# Changing a minibinder against a nuclear transport factor 2 family protein

The starting design is a 92-residue helical minibinder, set against a nuclear transport factor 2 family protein from Flavobacteriaceae.

Target sequence: MLSTVLLLAVLACKESNEIDFDKEKQAILKLHKAQRDYHFDKDSIAFANQLSNQFISVNKGEIKKPERSHTISRYHNYFSSVEFLKWDDISDPVIRFSNDGSMAYTIVDKIVEVSNKAIEGSLSKDKTHFAWTAIYKKYGNEWKIDCVTSTNKPVKD

Starting design: MFKNLNDVLAVLEEIENDAGDKSAREKQEERLEKIIDYLESQSEDPDGPEQVHFKKQLERIRKVAERLKEKLGDSEKLQKLLEEILRLIEKQ

Predicted starting complex, target first:
Amino acid sequence: MLSTVLLLAVLACKESNEIDFDKEKQAILKLHKAQRDYHFDKDSIAFANQLSNQFISVNKGEIKKPERSHTISRYHNYFSSVEFLKWDDISDPVIRFSNDGSMAYTIVDKIVEVSNKAIEGSLSKDKTHFAWTAIYKKYGNEWKIDCVTSTNKPVKD
Amino acid sequence: MFKNLNDVLAVLEEIENDAGDKSAREKQEERLEKIIDYLESQSEDPDGPEQVHFKKQLERIRKVAERLKEKLGDSEKLQKLLEEILRLIEKQ
């Protein structure tokens, strides 16, 4: 009786101290899926709020640390200039964690298609294949995107 | 009032549709001057996915502006305005 109670208490304590990586994976996946909604809903503020204050962007051999207000403004301009037809994963994202659960990365394979308005008799569309790594860091109880390294190529029709 | 590069492209395409109408040259000049004012007011440092879209639109603008230079060769002033547009989009 006493030995069984002590064993159960040790197991419960040990499990309460362990990182639930399935729960953390679902948290990252929820953020990932919400990014699509923010594009279609044109919510530049909600999208920028997924970025940490330490956010680093890497594209085309350049490293940038944009201010949050500039990120909001850039995405507001982008979202207002297009209608999204696709913002879709080609495959499920890879999601992996550091051993201590403080950091994660995603590998994302994405198709983005947008429609531009044209004056009289034409409607232009653009389709781009993106592949990126997003690095997440846990700040308190929240995951934030700390870095994105992105590549892209055009998609032929 | 231009909201984005789509508006610039649309106006350039309208000018192209009217390129053969020599009575429209003064209006075409005014529209190109307004495009220049808009492009000069842009102070963006694009990054990430929006940069891809932004550059595609600039390339479309460049192509229309170059076609307009060929079609509007009768007007030295329109040539200078189109060259300024090309210079401004190259600097983006």
């Amino acid at each position: 009786m006493l030995s069984t109670v002590l064993l159960l208490a040790v197991l419960a304590c040990k499990e309460s101290n362990e990182i639930d990586f399935d729960k953390e994976k679902q948290a990252i996946l929820k953020l990932h899926k919400a990014q699509r909604d923010y594009h279609f809903d044109k919510d530049s503020i909600a999208f920028a709020n997924q970025l940490s204050n330490q956010f680093i962007s890497v594209n085309k051999g350049e490293i940038k640390k944009p201010e949050r207000s500039h990120t909001i403004s850039r995405y507001h301009n982008y979202f207002s200039s297009v209608e999204f037809l696709k913002w879709d994963d080609i495959s499920d994202p890879v999601i992996r964690f550091s051993n201590d659960g403080s950091m994660a990365y995603t590998i994302v394979d994405k198709i983005v298609e947008v429609s531009n308005k044209a004056i009289e008799g034409s409607l232009s569309k653009d389709k781009t294949h993106f592949a990126w790594t997003a690095i997440y860091k846990k700040y308190g109880n929240e995951w934030k995107i700390d870095c994105v390294t992105s590549t892209n190529k055009p998609v032929k029709d | 009032m231009f909201k984005n590069l789509n508006d610039v492209l649309a106006v350039l395409e309208e000018i192209e549709n009217d390129a053969g109408d020599k009575s429209a040259r003064e209006k075409q000049e005014e529209r190109l001057e307004k495009i220049i004012d808009y492009l000069e007011s842009q102070s963006e440092d694009p990054d990430g996915p929006e940069q891809v879209h932004f550059k595609k639109q600039l390339e479309r603008i460049r192509k229309v502006a170059e076609r307009l230079k060929e079609k509007l060769g009768d007007s030295e002033k329109l040539q200078k305005l189109l060259e300024e547009i090309l210079r401004l989009i190259e600097k983006q």

The binder's third helix lies across the target's Tyr78, Val82 and Phe130 and reaches Asp126 and Thr128. The acidic loop before that helix pairs with the target's Lys64 and Arg74, while the binder's Asn4 and Asn6 meet the target's Ser81.

All structures here come from models, and all outcomes are computed from them rather than measured. Each candidate is made from the running best and compared with it. Changed residues always belong to the binder, and the partners they touch belong to the target.

## Glu50 to Ala and Lys56 to Arg

In the third helix, Glu50 rests against Arg74, Tyr75 and Tyr78 and hydrogen-bonds to Tyr75. Lys56 touches Asp126 and bonds to Thr128. What follows from shrinking one and enlarging the other?

Prediction: The candidate is expected to be a stronger binder and becomes the running best. Ala50 still touches Arg74 and Tyr78, and Arg56 keeps both of lysine's partners. Alanine may suit the aromatic surface, and arginine offers more hydrogen-bond donors, but their contributions cannot be separated.

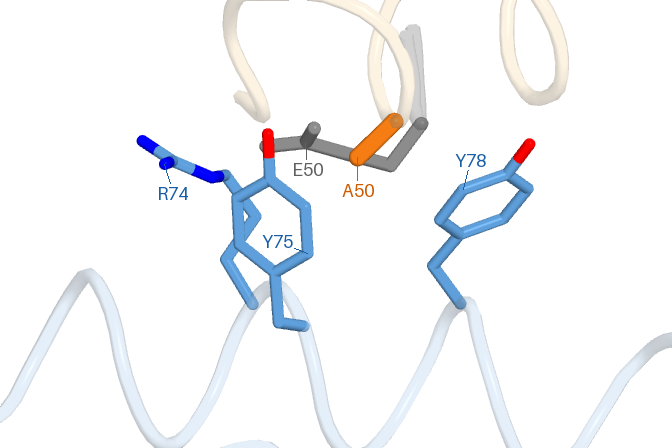
Glu50 to Ala beside the target's Arg74, Tyr75 and Tyr78, with the old side chain gray, the new one orange and target residues blue. Each close-up shows one of several predicted models, with close polar atoms joined by dashes; the text goes by what most predictions agree on, which may be fewer bonds.

## Arg56 to Ile and Gln57 to Glu

Arg56 meets Asp126 and Thr128, while the binder's Gln57 only grazes Asn116 and Asp126. How do a branched hydrocarbon and an acid fare here?

Prediction: The pair is predicted to be very harmful, and no reliable complex emerges. Removing a positive charge and adding a negative one near Asp126 is a plausible cause.

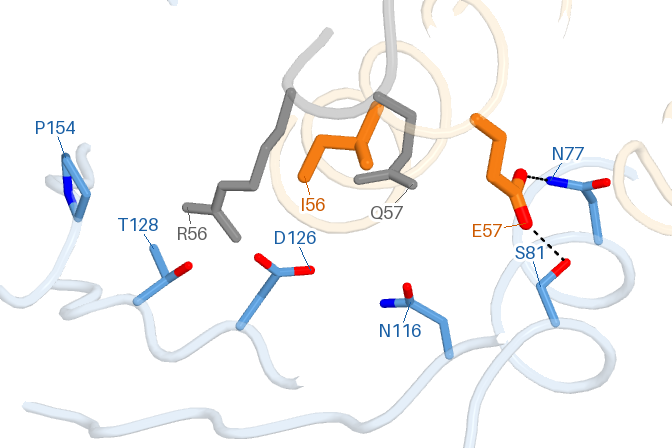
Arg56 to Ile and Gln57 to Glu near the target's Asn116, Asp126 and Thr128.

## Asn6 to Leu and Asp47 to Gln

Asn6, in the first helix, bonds to the backbone of Ser81 and Lys117. In the loop, Asp47 bonds to Ser57 and forms a salt bridge with Arg74. What if both become less polar?

Prediction: This candidate is predicted to bind more weakly. Leu6 touches Ser81, Asn116 and Ala118 but has no side-chain hydrogen bonds to offer. Gln47 gains a backbone bond to Tyr75 and loses the salt bridge, while neighboring loop residues release Lys64. These polar losses may outweigh the gains.

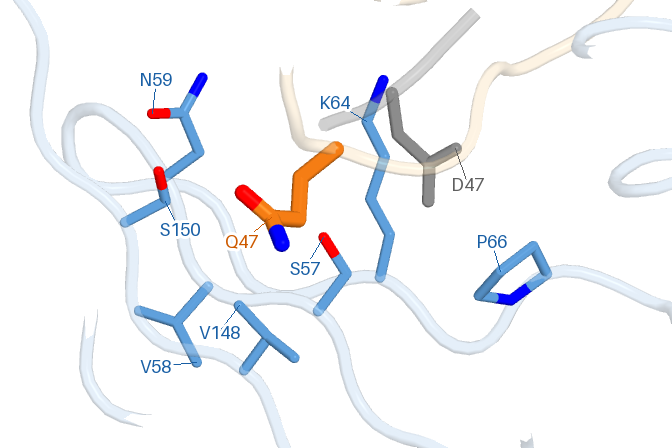
Asp47 to Gln near the target's Ser57, Asn59 and Lys64.

## Ser43 to Asp and Pro46 to Met

Both sit in the loop. Ser43 has no lasting partner, while Pro46 touches Arg74 and bonds to Lys64 through its backbone. What do an acid and a flexible side chain bring?

Prediction: Together they are predicted to be helpful, and both carry forward. Met46 keeps proline's contacts and Asp43 has no lasting partner either, so the contacts do not explain the gain.

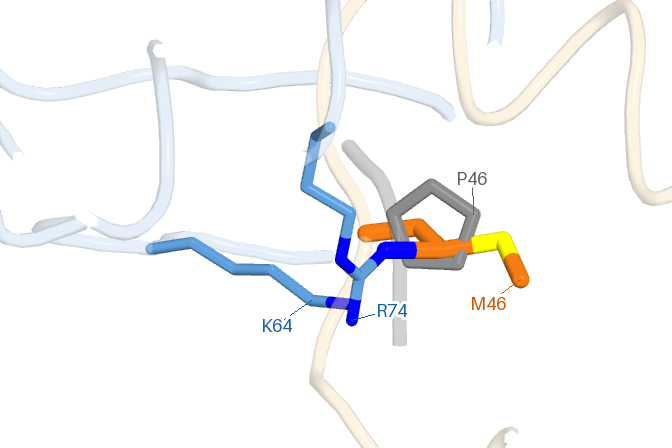
Pro46 to Met beside the target's Lys64 and Arg74.

## Glu44 to Asn and Asp47 to Gly

Glu44 forms a salt bridge with Arg74, and Asp47 now leans on Ser57. What happens when the loop gives up both charges?

Prediction: The candidate is predicted to bind more tightly and becomes the running best. Asn44 only brushes Glu62 and Lys64, and Gly47 bonds to Tyr75 through its backbone. The binder's Asp43 takes over the Arg74 salt bridge and bonds to His70. Glycine's flexibility may allow this rearrangement.

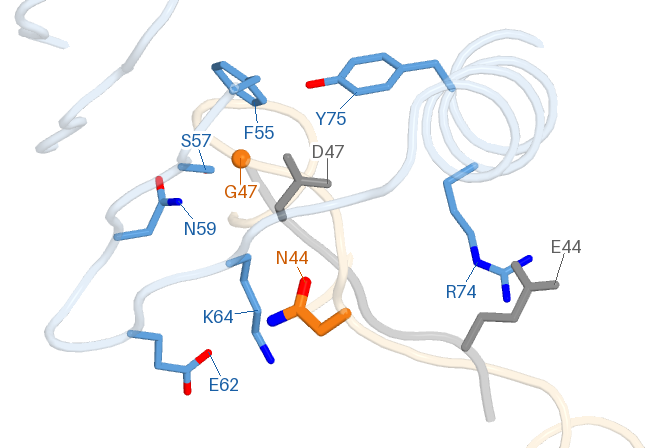
Asp47 to Gly and Glu44 to Asn near the target's Ser57, Lys64, Arg74 and Tyr75.

## Gly47 to Asp, His53 to Phe and Glu66 to Pro

Gly47 bonds to Tyr75. In the third helix, His53 touches Tyr78 and Val82 and bonds to Asn116, while Glu66 has no regular partner. How does this trio fare?

Prediction: A much weaker binder is expected. Asp47 bonds to Ser57 and Tyr75, but Phe53 loses the Asn116 bond, and the binder's Pro49 leaves Val112 and Trp132. Proline at 66 may also disrupt the helix.

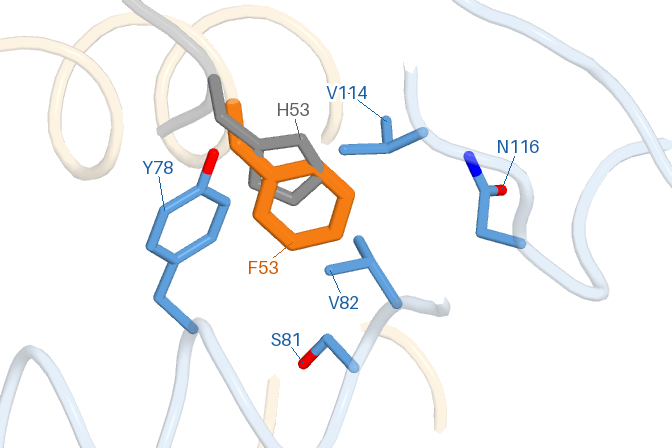
His53 to Phe among the target's Tyr78, Ser81, Val82 and Asn116.

## Pro49 to Met and His53 to Val

Early in the third helix, Pro49 nestles against Val112, Phe130 and Trp132. His53 meets Tyr78, Val82 and Asn116. What do two hydrophobic replacements do?

Prediction: They are predicted to be very harmful, and the binder shifts position. Met49 reaches Tyr78 and Val114 but leaves Trp132, and Val53 cannot bond to Asn116. Compact proline may fit this hydrophobic patch better than a long chain.

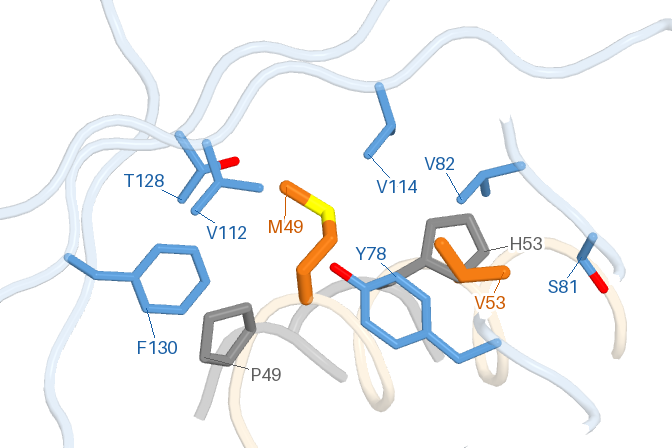
Pro49 to Met and His53 to Val near the target's Tyr78, Val82, Val112 and Phe130.

## Asn6 to Tyr and Glu14 to His

Asn6 bonds to the backbone of Ser81 and Lys117. Farther along the first helix, Glu14 sits near the like-charged Glu120. What comes of placing rings at both positions?

Prediction: The candidate is predicted to bind far more weakly. His14 removes the charge pairing, but Tyr6 lies against Asn116, Lys117 and Ala118 without asparagine's bonds. As with leucine, losing that small amide is a likely cost.

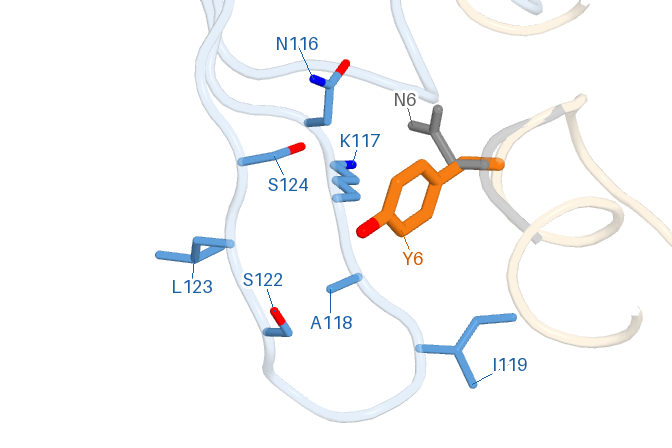
Asn6 to Tyr beside the target's Asn116, Lys117 and Ala118.

## Asn6 to Leu, Asp45 to Asn and Ala50 to Asn

Asn6 holds the Ser81 and Lys117 backbone, loop residue Asp45 meets Pro66 and His70, and Ala50 touches Tyr75 and Tyr78. What if the amides are redistributed?

Prediction: This is expected to be a much weaker binder. Its position shifts, Asn45 moves to Glu62 and Lys64, and Asn50 bonds to the Arg74 backbone. These contacts apparently fail to compensate for the bonds lost at positions 6 and 45.

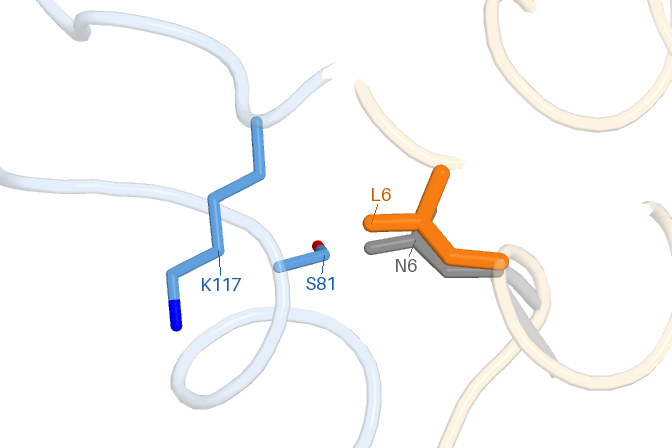
Asn6 to Leu beside the target's Ser81 and Lys117, with the old binder laid onto the new pose.

## Gly47 to Pro and Gln57 to Tyr

Gly47 bonds to Tyr75 through its backbone, and Gln57 skims Asn116 and Asp126. What is the effect of a stiffer loop and a larger helix residue?

Prediction: The changes are predicted to be very harmful, leaving no dependable pose. Proline restricts the backbone and lacks an amide hydrogen, which may spoil the loop, though tyrosine's bulk could also matter.

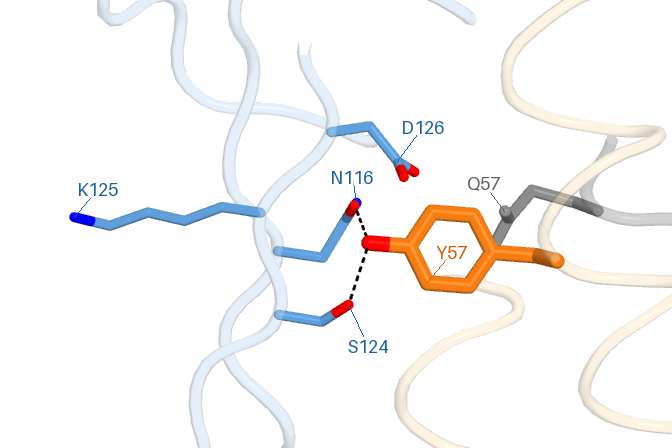
Gln57 to Tyr near the target's Asn116 and Asp126.

## Met46 to Arg and Ala50 to Glu

Met46 lies against Arg74, and Ala50 against Tyr75 and Tyr78. What do two opposite charges do here?

Prediction: The pair is predicted to be harmless, with no clear gain, so the running best stays. Glu50 forms a salt bridge with Arg74, while Arg46 brings a positive charge near that same residue. The effects may cancel.

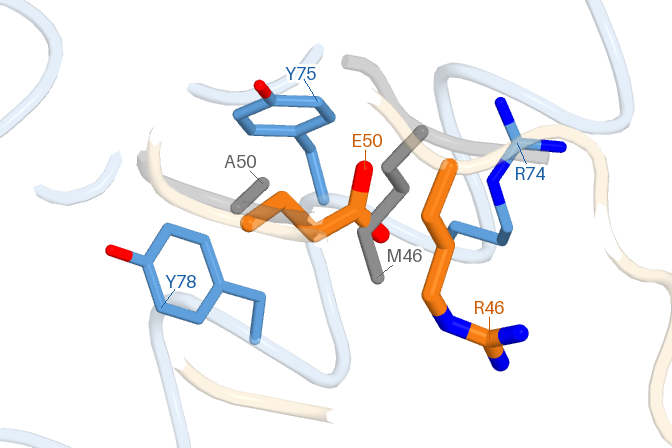
Met46 to Arg and Ala50 to Glu around the target's Arg74, Tyr75 and Tyr78.

## Met1 to Thr, Asp43 to Trp and Arg56 to Tyr

At the binder's tip, Met1 hardly reaches Ile119. Asp43 holds His70 and Arg74, and Arg56 meets Asp126 and Thr128. How does the interface respond to a threonine and two aromatics?

Prediction: Far weaker binding is predicted, and the model finds no convincing placement. Losing two charges that complement the target probably matters more than the change at the tip.

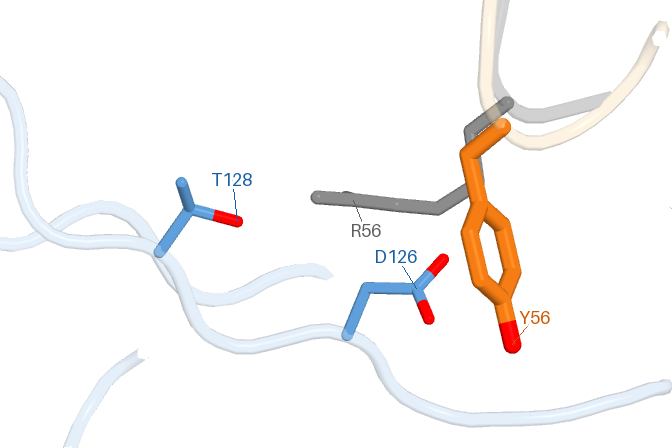
Arg56 to Tyr near the target's Asp126 and Thr128, with the variant laid onto the earlier design's pose.

## Ala50 to Glu and Glu70 to Lys

Ala50 touches Tyr75 and Tyr78, while the binder's Glu70, farther along the helix, has no stable partner. What does glutamate at 50 do alongside this charge reversal?

Prediction: The candidate is expected to be a much weaker binder. Glu50 bonds to Tyr75 and Lys70 finds no partner. The binder's Asp43 loses its salt bridge, and its Pro49 leaves Val112 and Trp132. Those losses may explain the drop, but Glu50 was tolerated alongside Arg46, so it cannot simply take the blame.

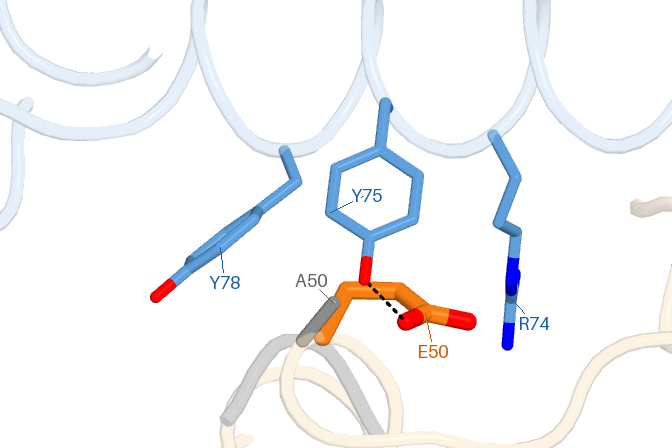
Ala50 to Glu beside the target's Arg74, Tyr75 and Tyr78.

## Leu9 to Tyr, Gln51 to Arg and His53 to Asn

Leu9, in the first helix, just brushes Leu123. In the third, Gln51 touches Asn59, and His53 meets Tyr78, Val82 and Asn116. What follows from two larger residues and a smaller one?

Prediction: Tighter binding is predicted, and this becomes the running best. Tyr9 rests on Ile119, Arg51 reaches Asn59 and Lys60, and Asn53 keeps only Tyr78. The binder's Asn6 now bonds to Asn116, and its Asn4 to Ser80. The added packing and bonds may explain the gain, though no single change can claim it.

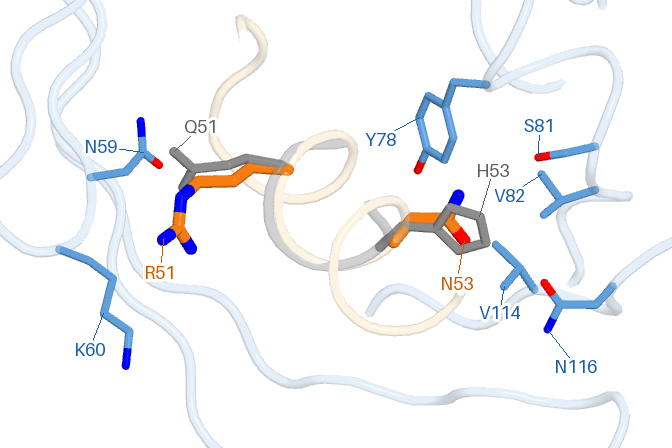
His53 to Asn and Gln51 to Arg near the target's Asn59, Lys60, Tyr78 and Asn116.

## Gln42 to Leu and Arg56 to Leu

Loop residue Gln42 grazes Arg74 and Asn77, while Arg56 touches Asp126 and bonds to Thr128. How does leucine serve at both?

Prediction: The pair is predicted to be very harmful. Leu42 has no lasting contact, and Leu56 touches Asp126 without bonding to Thr128. As with isoleucine and tyrosine, the missing positive charge is a likely cause.

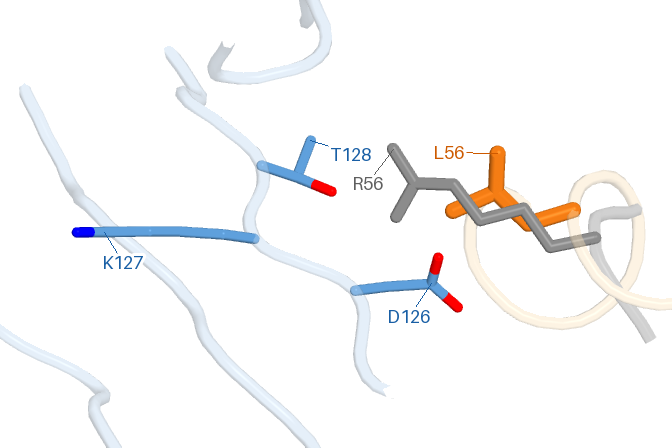
Arg56 to Leu beside the target's Asp126, Lys127 and Thr128.

## Asp43 to Glu and Pro49 to Leu

Asp43 holds His70 and Arg74, and Pro49 now sits against Trp87, Val112, Phe130 and Trp132. What if each grows a little?

Prediction: The candidate is predicted to bind far more weakly, with no trustworthy pose. Glutamate keeps the charge, so suspicion falls on its longer reach or on the loss of proline's compact shape.

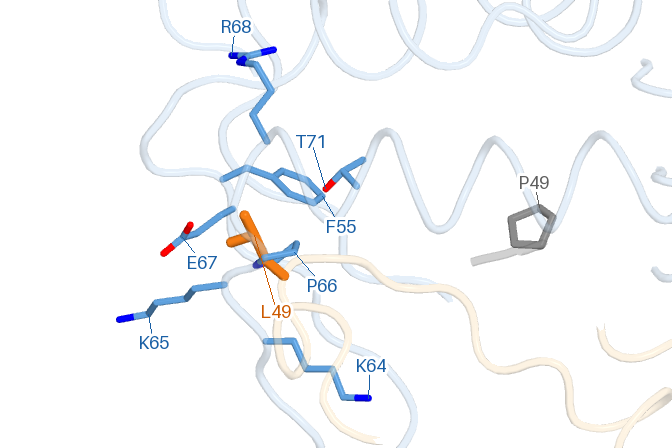
Pro49 to Leu near the target's Phe55, Lys64 and Pro66, with the variant laid onto the earlier design's pose.

## Asn4 to Ser and Val52 to Leu

Asn4, just before the first helix, bonds to Ser80 and touches Ser81. Val52, in the third helix, rests on Phe130. What comes of shortening one and lengthening the other?

Prediction: A much weaker binder is expected. Leu52 adds Thr128 and Asn152 as partners, but Ser4 loses the Ser80 bonds. The binder's bonds to Asn116, His70 and Lys64 also disappear, suggesting that the extra packing does not offset the polar losses.

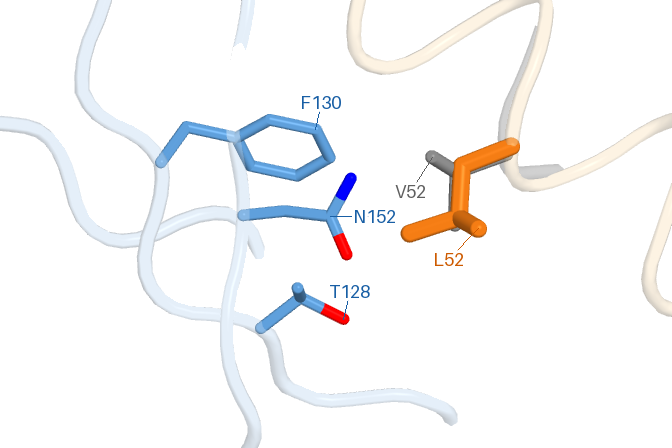
Val52 to Leu among the target's Thr128, Phe130 and Asn152.

## The final design

The best design overall is the candidate that introduced Tyr9, Arg51 and Asn53. It also carries Asp43, Asn44, Met46, Gly47, Ala50 and Arg56. It is predicted to bind far more tightly than the starting design, with a confidently modelled interface.

Final sequence: MFKNLNDVYAVLEEIENDAGDKSAREKQEERLEKIIDYLESQDNDMGGPARVNFKRQLERIRKVAERLKEKLGDSEKLQKLLEEILRLIEKQ

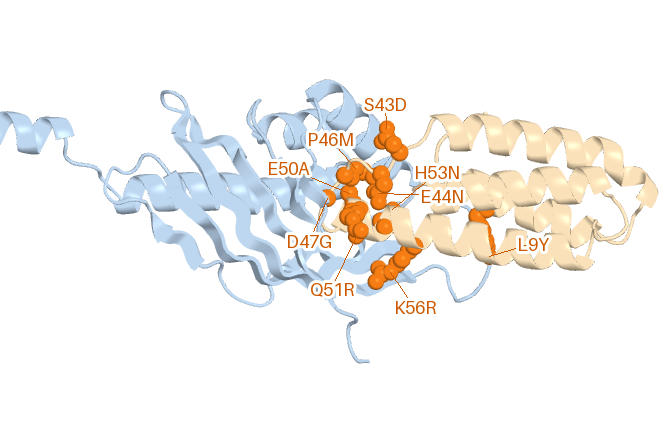
The final complex, with the target pale blue, the binder pale orange and side chains that differ from the start as orange spheres.

## What this target wants from a binder

Because every candidate combines changes, preferences at single positions remain inferences.

The predictions favor compact residues at the center: the binder's Pro49 against the target's Trp87, Val112, Phe130 and Trp132, Val52 on Phe130, and Ala50 and the small polar Asn53 by Tyr78. Glutamate at 50 is tolerated only in some settings.

Around that center, they favor complementary charges, with the binder's Asp43 at the target's His70 and Arg74, and its Arg56 and Arg60 at Asp126. They also favor flexible glycine at binder position 47, and the amides of Asn4 and Asn6 for bonding to the target's Ser80, Ser81, Asn116 and Lys117. The binder's Tyr9 and Arg51 add contacts at the edges.

The predictions argue against hydrophobic or aromatic replacements at binder positions 6, 43, 53 and 56, longer side chains at 49 and 52, and new prolines at 47 or within the third helix.